# Reading a response regulator's surface through binder substitutions

A histidine, polar and able to hydrogen-bond, sits on a helix beside a run of oily side chains on our target, a response regulator from Acidicapsa (possibly a single domain of it). The binder is a helical minibinder of 67 residues. All structures and binding changes here come from computation, not from experiment.

Target sequence: MEQLTESPQTATLKVLVIDDNEAHAEGLAELLGLAGFEATHVLTGAEGIETARRLSVDAVLLDMNLPDMNGFEVCRRLRRDPQTTNIAVVFHTAQGSVPGARHEGDAFLTYPVAMSEVYSVIRASVERRKNRFGKIVEWPA

Starting binder sequence: SEILRMYREKRKEEAKLIMEAGKDDKVFYTLIISYLYKINKAIREDNEDYLEEAEEIVEKLKSKLNN

Computed backbone of the complex, before any changes:
């Protein structure tokens, strides 16, 4: 009942950018900050998983090609851990097409992309996970 | 260093205005991200050369807005 009012849409969302391209990750995190998100970035999958748990982020923007693991593995690890299973996972990559990516996370974006689309996908993905009262959304393995 | 910090504040306002005026063109995505990175790099490394690069990006953004 508590989340049936409009106030959650004005809350500051915490977003973690997980991307090994430092210029893109840092610039995107800064840009998200200008758009009203609380954003930070990391450059590896392992650090992404740890940071997502430590900061209790609402969403991750996740690149598919990280130096230590692929993005699917990051998503699977987040889903297995009760502390991070409800984080919205948005794949965000320069690769135009990645088989299976559309169903492994909550959304898939190929950059460059319109900024309004980045913002709306993040907000929609977080909203969908928040609206599941007491349920844990399982994503196909 | 203090001037670089003032530039950090100015960059945020300028990027915000450019995003609002530039619509949702995909090219603006890349240019704005590069701009913010260059300013942060200038501040982090105390290196004004990156400010020159950042200003070149701003000119490209303004040119596209007036296209």
């Amino acid at each position: 009942m508590e989340q049936l009012t409009e106030s959650p849409q004005t809350a500051t969302l915490k977003v973690l950018v997980i991307d090994d391209n430092e210029a893109h990750a840092e610039g995107l995190a800064e840009l998200l900050g200008l758009a009203g998100f609380e954003a930070t970035h990391v450059l590896t999958g392992a650090e992404g998983i740890e940071t997502a748990r430590r900061l209790s982020v609402d969403a991750v923007l996740l690149d598919m090609n990280l130096p230590d693991m692929n993005g699917f593995e990051v998503c699977r690890r987040l889903r297995r851990d009760p502390q991070t299973t409800n984080i919205a996972v948005v794949f965000h990559t320069a690769q135009g097409s990645v088989p299976g990516a559309r169903h492994e996370g909550d959304a898939f974006l190929t950059y460059p992309v319109a900024m309004s689309e980045v913002y709306s996908v993040i907000r929609a993905s977080v909203e969908r996970r928040k609206n599941r009262f007491g349920k844990i959304v399982e994503w196909p393995a | 260093s203090e001037i670089l910090r003032m530039y950090r504040e100015k960059r945020k306002e300028e990027a915000k205005l450019i995003m609002e005026a530039g619509k949702d063109d995909k090219v603006f995505y890349t240019l704005i991200i590069s701009y913010l990175y260059k300013i942060n790099k200038a501040i982090r490394e105390d290196n004004e050369d990156y400010l020159e690069e950042a200003e070149e990006i701003v000119e490209k953004l303004k040119s596209k807005l007036n296209n």

That histidine is the target's H24, and the binder's second helix lies across it and its neighbours. Every substitution is made in the binder, and each mutant is compared with the parent sequence, meaning the best design so far.

## L17I

Problem: Is L17I predicted to bind more strongly or more weakly than the parent sequence?

Solution: Much more strongly, and it becomes the parent sequence. Neither side chain at this first-helix position steadily touches the target. Elsewhere, binder K16 reaches target L34, and binder K23 forms backbone hydrogen bonds with target M115 and S116, while binder D24 loses some contact. Isoleucine may act indirectly, by adjusting how the binder's helices sit.

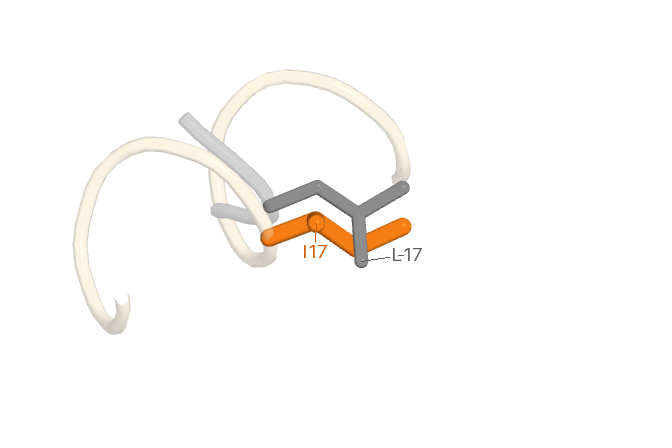
L17I, with the old side chain gray and the new one orange; target residues, blue in these close-ups, are too distant to be drawn. These views use one predicted model apiece and draw its polar contacts as dashes; the discussion ignores those that don't recur across predictions.

## I33T

Problem: Would I33T hurt predicted binding?

Solution: Yes, badly. On the binder's second helix, I33 rests against target H24, G27 and L28; with threonine, the binder cannot be placed reliably. A smaller, polar side chain probably fills this largely nonpolar spot poorly.

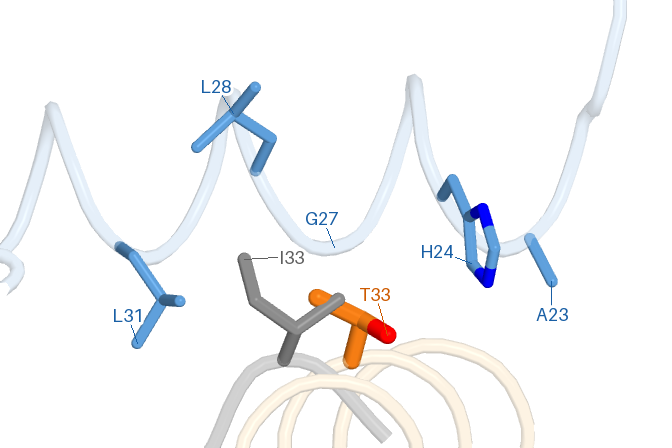
I33T with target A23, H24, G27, L28 and L31.

## I32E

Problem: Where does the prediction put I32E: stronger binder, weaker binder or no change?

Solution: Weaker binder, by a wide margin. Binder I32, also on the second helix, leans on target L31 and M115. Glutamate only grazes them, and binder M19 loses target M115 too. A carboxylate is probably unwelcome among these oily residues.

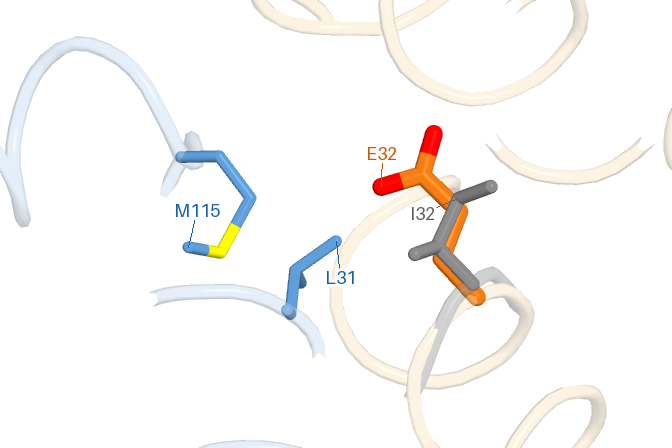
I32E with target L31 and M115.

## K12R+Y35F

Problem: Is modelled binding impaired by K12R+Y35F?

Solution: No, it is enhanced, and both substitutions join L17I in the parent sequence. On the binder's first helix, R12 keeps lysine's contact with target L34 and adds a salt bridge to target E30. Position 35, on the second helix, has no steady target contact either way. The bridge is a plausible cause, but neither substitution is tested alone.

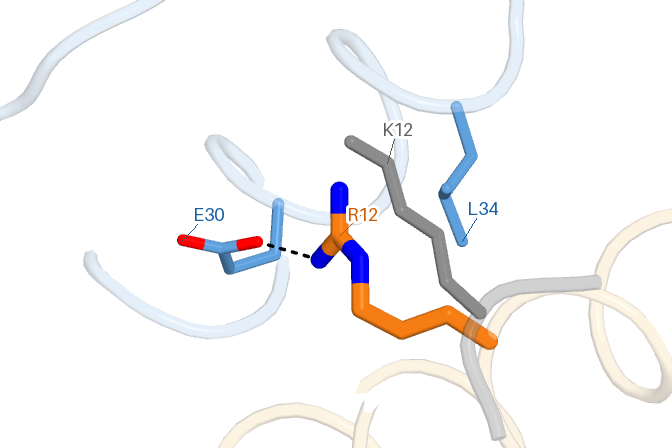
K12R with target E30 and L34.

## M6K+K26E

Problem: Do the predictions say M6K+K26E favours binding or disfavours it?

Solution: It strongly disfavours it. First-helix position 6 stays clear of the target. Binder K26, at the start of the second helix, lies against the target loop at P112 and V113; glutamate keeps both and adds A114. Binder K23 loses a hydrogen bond to target S116, but this pair cannot tell us which substitution is responsible.

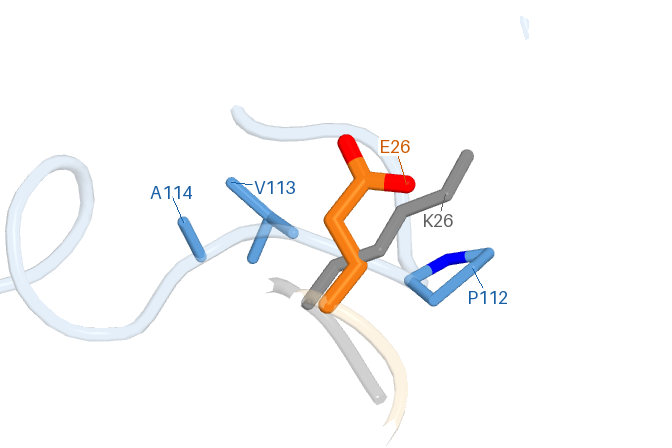
K26E with target P112, V113 and A114.

## K26E+V58F

Problem: In which direction does K26E+V58F push predicted binding?

Solution: Sharply downward. Position 58, on the binder's third helix, makes no steady target contact before or after. E26 still touches target P112 and V113, but binder K23 loses its backbone-to-backbone bonds with target M115 and S116. Suspicion falls on the substitution shared with the previous mutant.

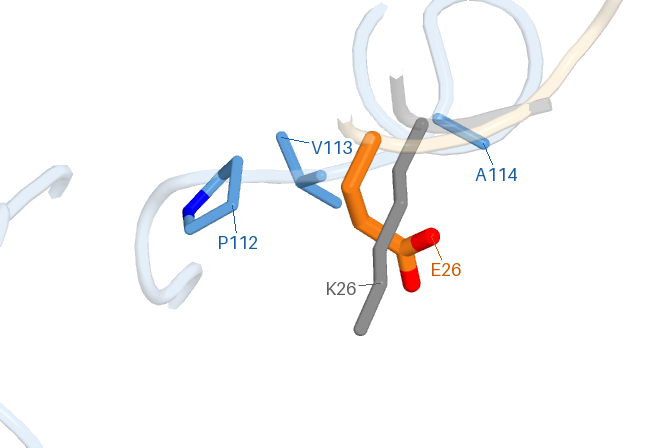
K26E with target P112, V113 and A114.

## G22K+K26E

Problem: Is G22K+K26E expected to be a stronger or weaker binder than the parent sequence?

Solution: Far weaker. G22, ending the binder's first helix, brushes target M115, whereas lysine finds no steady partner. E26 retains only target P112, and binder K16 and M19 both leave target L34. The effect of G22K itself cannot be separated out.

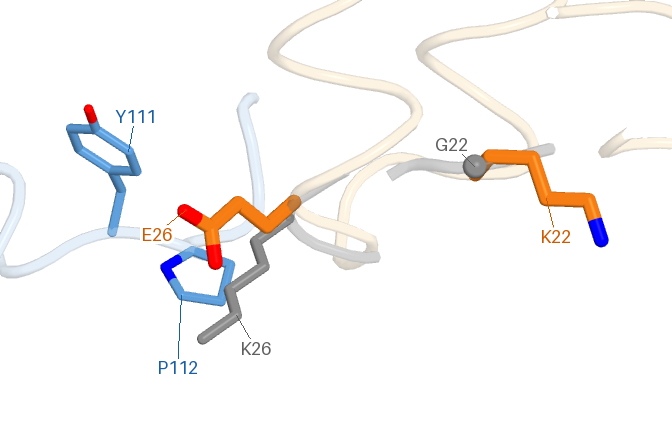
G22K+K26E with target Y111 and P112, the old binder overlaid on the new pose.

## K26E

Problem: Would K26E alone hurt how the binder is predicted to stick?

Solution: Yes, greatly. Glutamate holds target P112 but loses V113, and binder K23 loses its backbone bond to target M115. This substitution is enough to account for the preceding losses, so their partner substitutions need not be harmful. Lysine's longer hydrocarbon stem may suit this loop better, though charge could also matter.

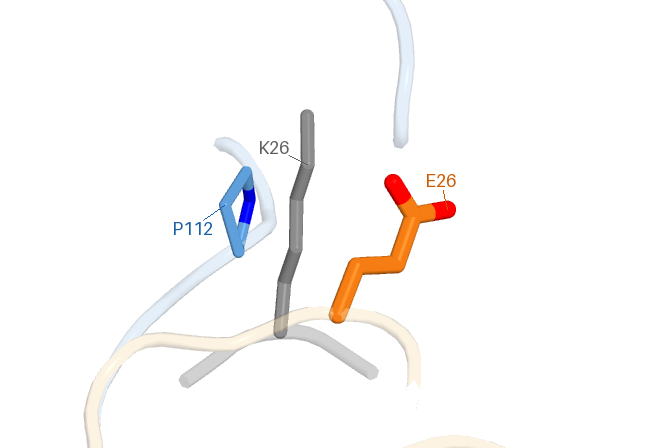
K26E with target P112, the old binder overlaid on the new pose.

## I32E

Problem: On the present parent sequence, which bin does I32E fall into by prediction: stronger, weaker or unchanged?

Solution: Much weaker. Glutamate touches target L31 as isoleucine does, but binder M19 loses target M115, and binder Y29 loses target L28 and V118. Keeping a contact does not mean keeping its chemistry: the charge probably unsettles the surrounding hydrophobic cluster.

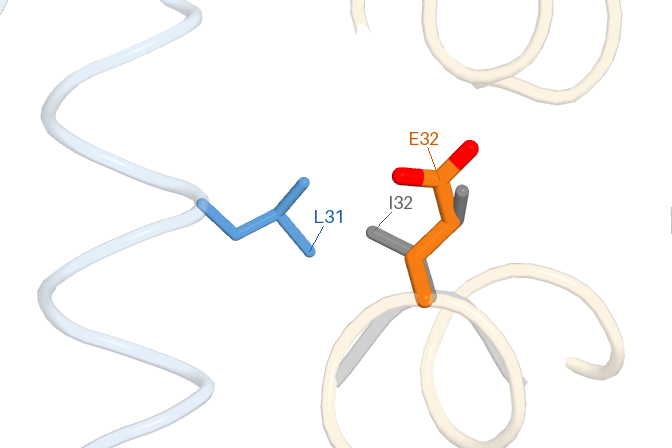
I32E with target L31.

## K26E+I32E

Problem: Is predicted binding impaired by K26E+I32E?

Solution: Yes, severely. The parent's K26 meets target P112 and V113, and its I32 meets target L31; with both replaced, no trustworthy arrangement emerges. Each substitution is damaging alone, and combining them offers no rescue.

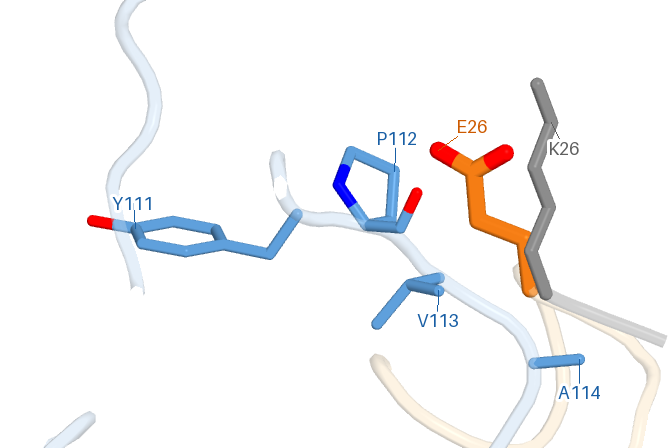
K26E with target Y111, P112, V113 and A114, the mutant overlaid on the earlier design's pose.

## L36A

Problem: Does L36A favour or disfavour binding in the model?

Solution: It disfavours it heavily. From the binder's second helix, L36 spans target E30, L31 and L34. Alanine touches G27, E30 and L31 but misses L34, and binder M19 loses target L31 and M115. Leucine's bulk probably covers nonpolar surface that a methyl group cannot.

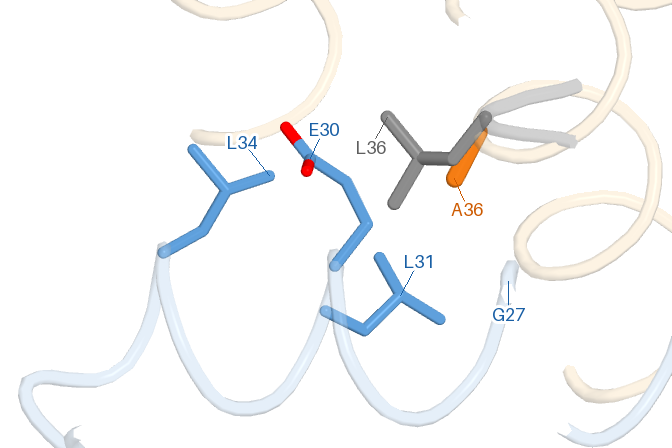
L36A with target G27, E30, L31 and L34.

## K26R

Problem: Which way does K26R move computed binding?

Solution: Steeply downward. Arginine keeps the positive charge and the contacts with target P112 and V113, yet binder K16 and M19 lose target L34, and M19 also loses M115. The local contacts do not explain this. Since glutamate and arginine both fare badly, lysine's slender shape may matter, beyond its charge.

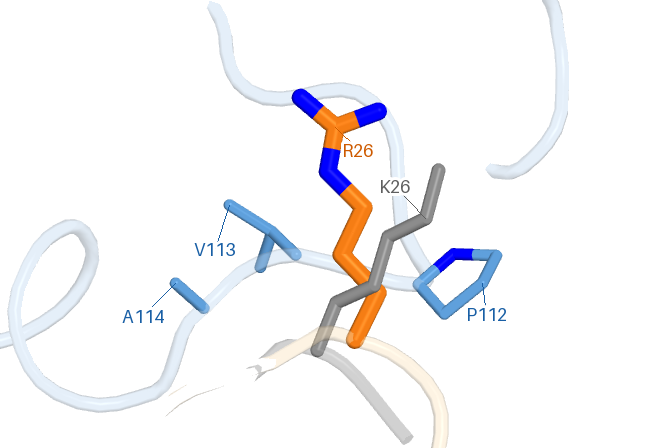
K26R with target P112, V113 and A114.

## F28V

Problem: Should we expect F28V to bind more strongly or more weakly than the parent sequence?

Solution: Far more weakly. Binder F28, on the second helix, only skims target M115, and valine makes no steady contact. Next door, binder Y29 loses its packing against target H92 and V118. The large ring may help support the binder in the shape that presents Y29.

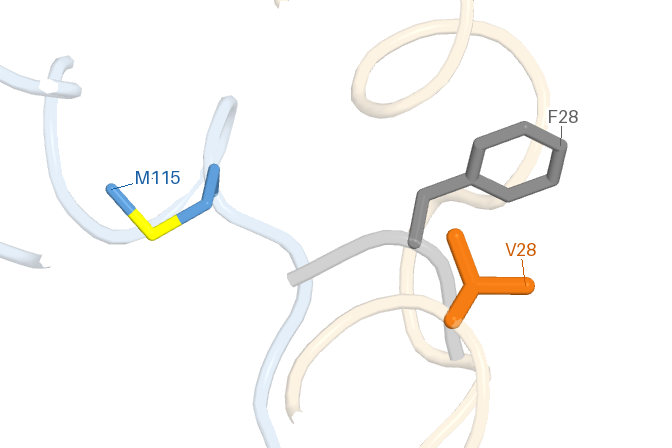
F28V with target M115.

## I33L

Problem: Would I33L hurt binding, as modelled?

Solution: Yes, though less drastically than threonine. Leucine touches the same target residues as isoleucine, H24, G27, L28 and L31, so the contacts leave the loss unexplained. Taken together, the two mutants suggest that the spot prefers both isoleucine's nonpolar bulk and its particular branching.

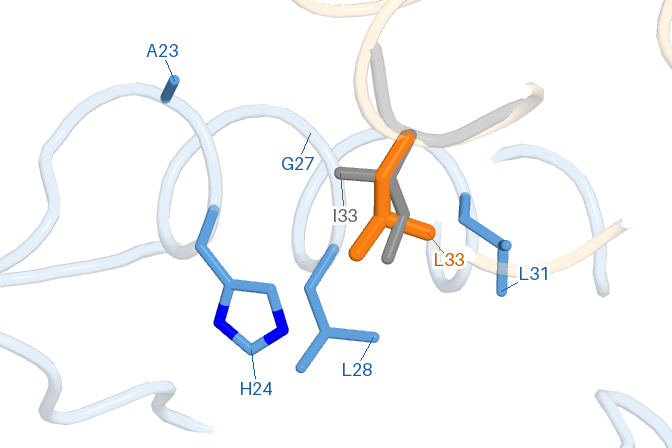
I33L with target A23, H24, G27, L28 and L31.

## Y37R

Problem: Does Y37R sort as a predicted stronger binder, weaker binder or no change?

Solution: A much weaker binder. Y37, on the binder's second helix, lies over target E22, A23 and E26. Arginine might seem a natural match for those glutamates, but the mutant has no dependable placement. The flat aromatic ring probably supplies packing that a flexible charged chain cannot.

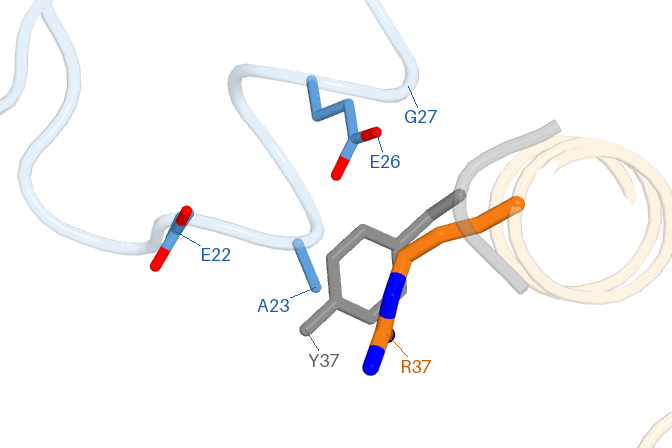
Y37R with target E22, A23, E26 and G27.

## G22S

Problem: Is expected binding impaired by G22S?

Solution: No, it is roughly preserved, and the parent sequence stays as it is. Serine brushes target M115 just as glycine does. Binder I32 gains target M115, while binder Y29 loses target L28, M115 and V118. Contacts can therefore shift without changing the outcome, a caution against overreading any one of them.

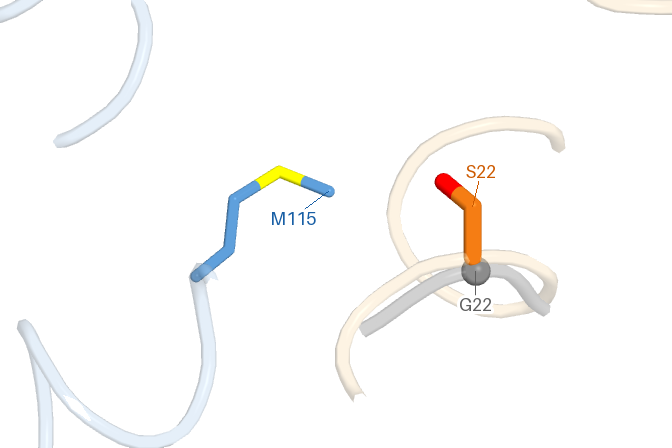
G22S with target M115.

## E2K+K26E

Problem: Is E2K+K26E predicted to favour binding or disfavour it?

Solution: To disfavour it strongly. Position 2, near the binder's N-terminus, has no steady target contact with either charge. E26 again keeps only target P112, and binder K23 loses hydrogen bonds to target S116. Adding a positive charge elsewhere does not make up for K26E.

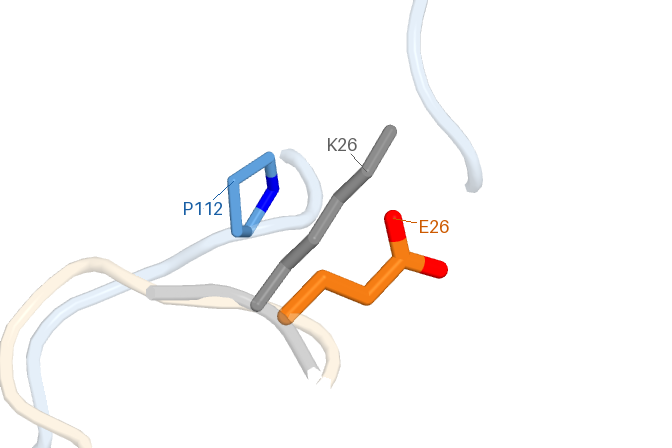
K26E with target P112, the old binder overlaid on the new pose.

## K16A

Problem: In which direction does K16A push modelled binding?

Solution: Downward. Binder K16 reaches from the first helix to target L34, and alanine loses that contact. Binder Y29 also loses packing with target H92 and P112. Lysine's stem probably serves as a hydrophobic cover for the leucine.

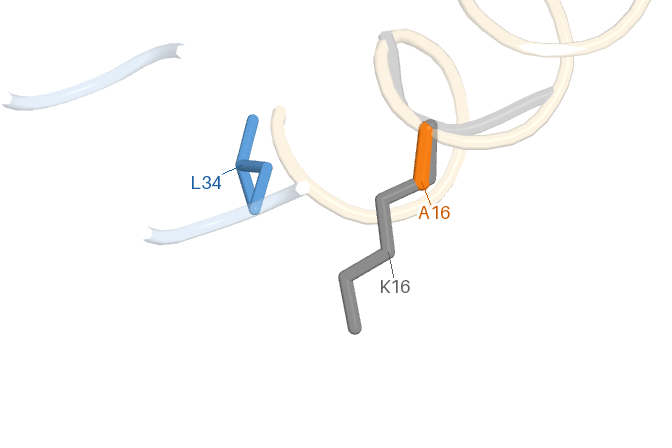
K16A with target L34.

## A15V+L36E

Problem: Is A15V+L36E a stronger or weaker predicted binder than the parent sequence?

Solution: Far weaker. In the parent, first-helix A15 just reaches target L34, while L36 covers target E30, L31 and L34. The mutant cannot be positioned with any certainty. Glutamate beside target E30 and the leucines is a likely culprit, consistent with L36A, but valine may contribute.

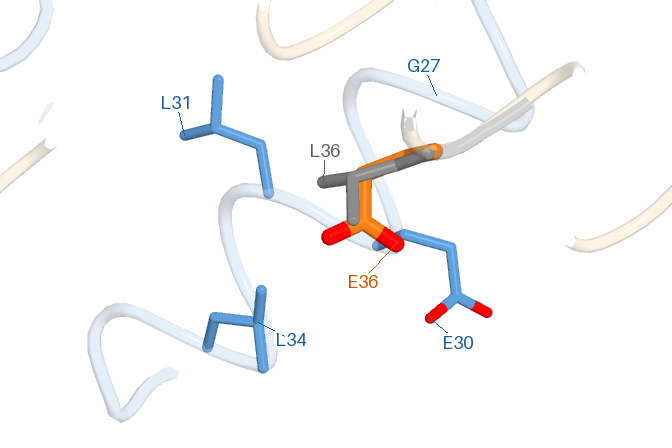
L36E with target G27, E30, L31 and L34, the mutant overlaid on the earlier design's pose.

## What this target wants

The best design overall is L17I+K12R+Y35F. It is predicted to bind far better than the starting binder, with a confidently modelled interface.

Final binder sequence: SEILRMYREKRREEAKIIMEAGKDDKVFYTLIISFLYKINKAIREDNEDYLEEAEEIVEKLKSKLNN

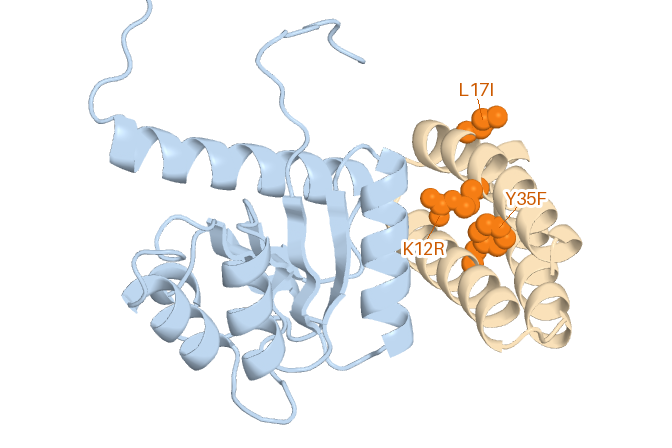
The final complex, with the target pale blue, the binder pale orange and side chains that differ from the start as orange spheres.

The predictions favour a hydrophobic centre on the binder's second helix: I32 against target L31, isoleucine specifically at 33 over target H24, G27, L28 and L31, and full-sized L36 reaching target L34. Aromatic Y37 suits the surface around target A23. Binder Y29, never substituted, hydrogen-bonds to target H24 and H92 and nestles against the loop from Y111, while M19 covers target L31, L34 and M115.

Around that centre, the predictions favour lysine at 26 against target P112 and V113, and a long side chain such as K16 over target L34. The binder's K23 backbone pairs with target M115 and S116. Target E22, E26 and E30 are met by binder R8, R12, N40 and R44, although their individual contributions are untested. Positions with little or no target contact matter too: I17 and the bulky F28 are favoured, while position 22 accepts glycine or serine.

The predictions argue against acids at 26, 32 and probably 36, smaller side chains at 16, 28, 33 and 36, and arginine at 26 or 37. Even a conservative substitution that keeps its local contacts can lower predicted binding on this surface.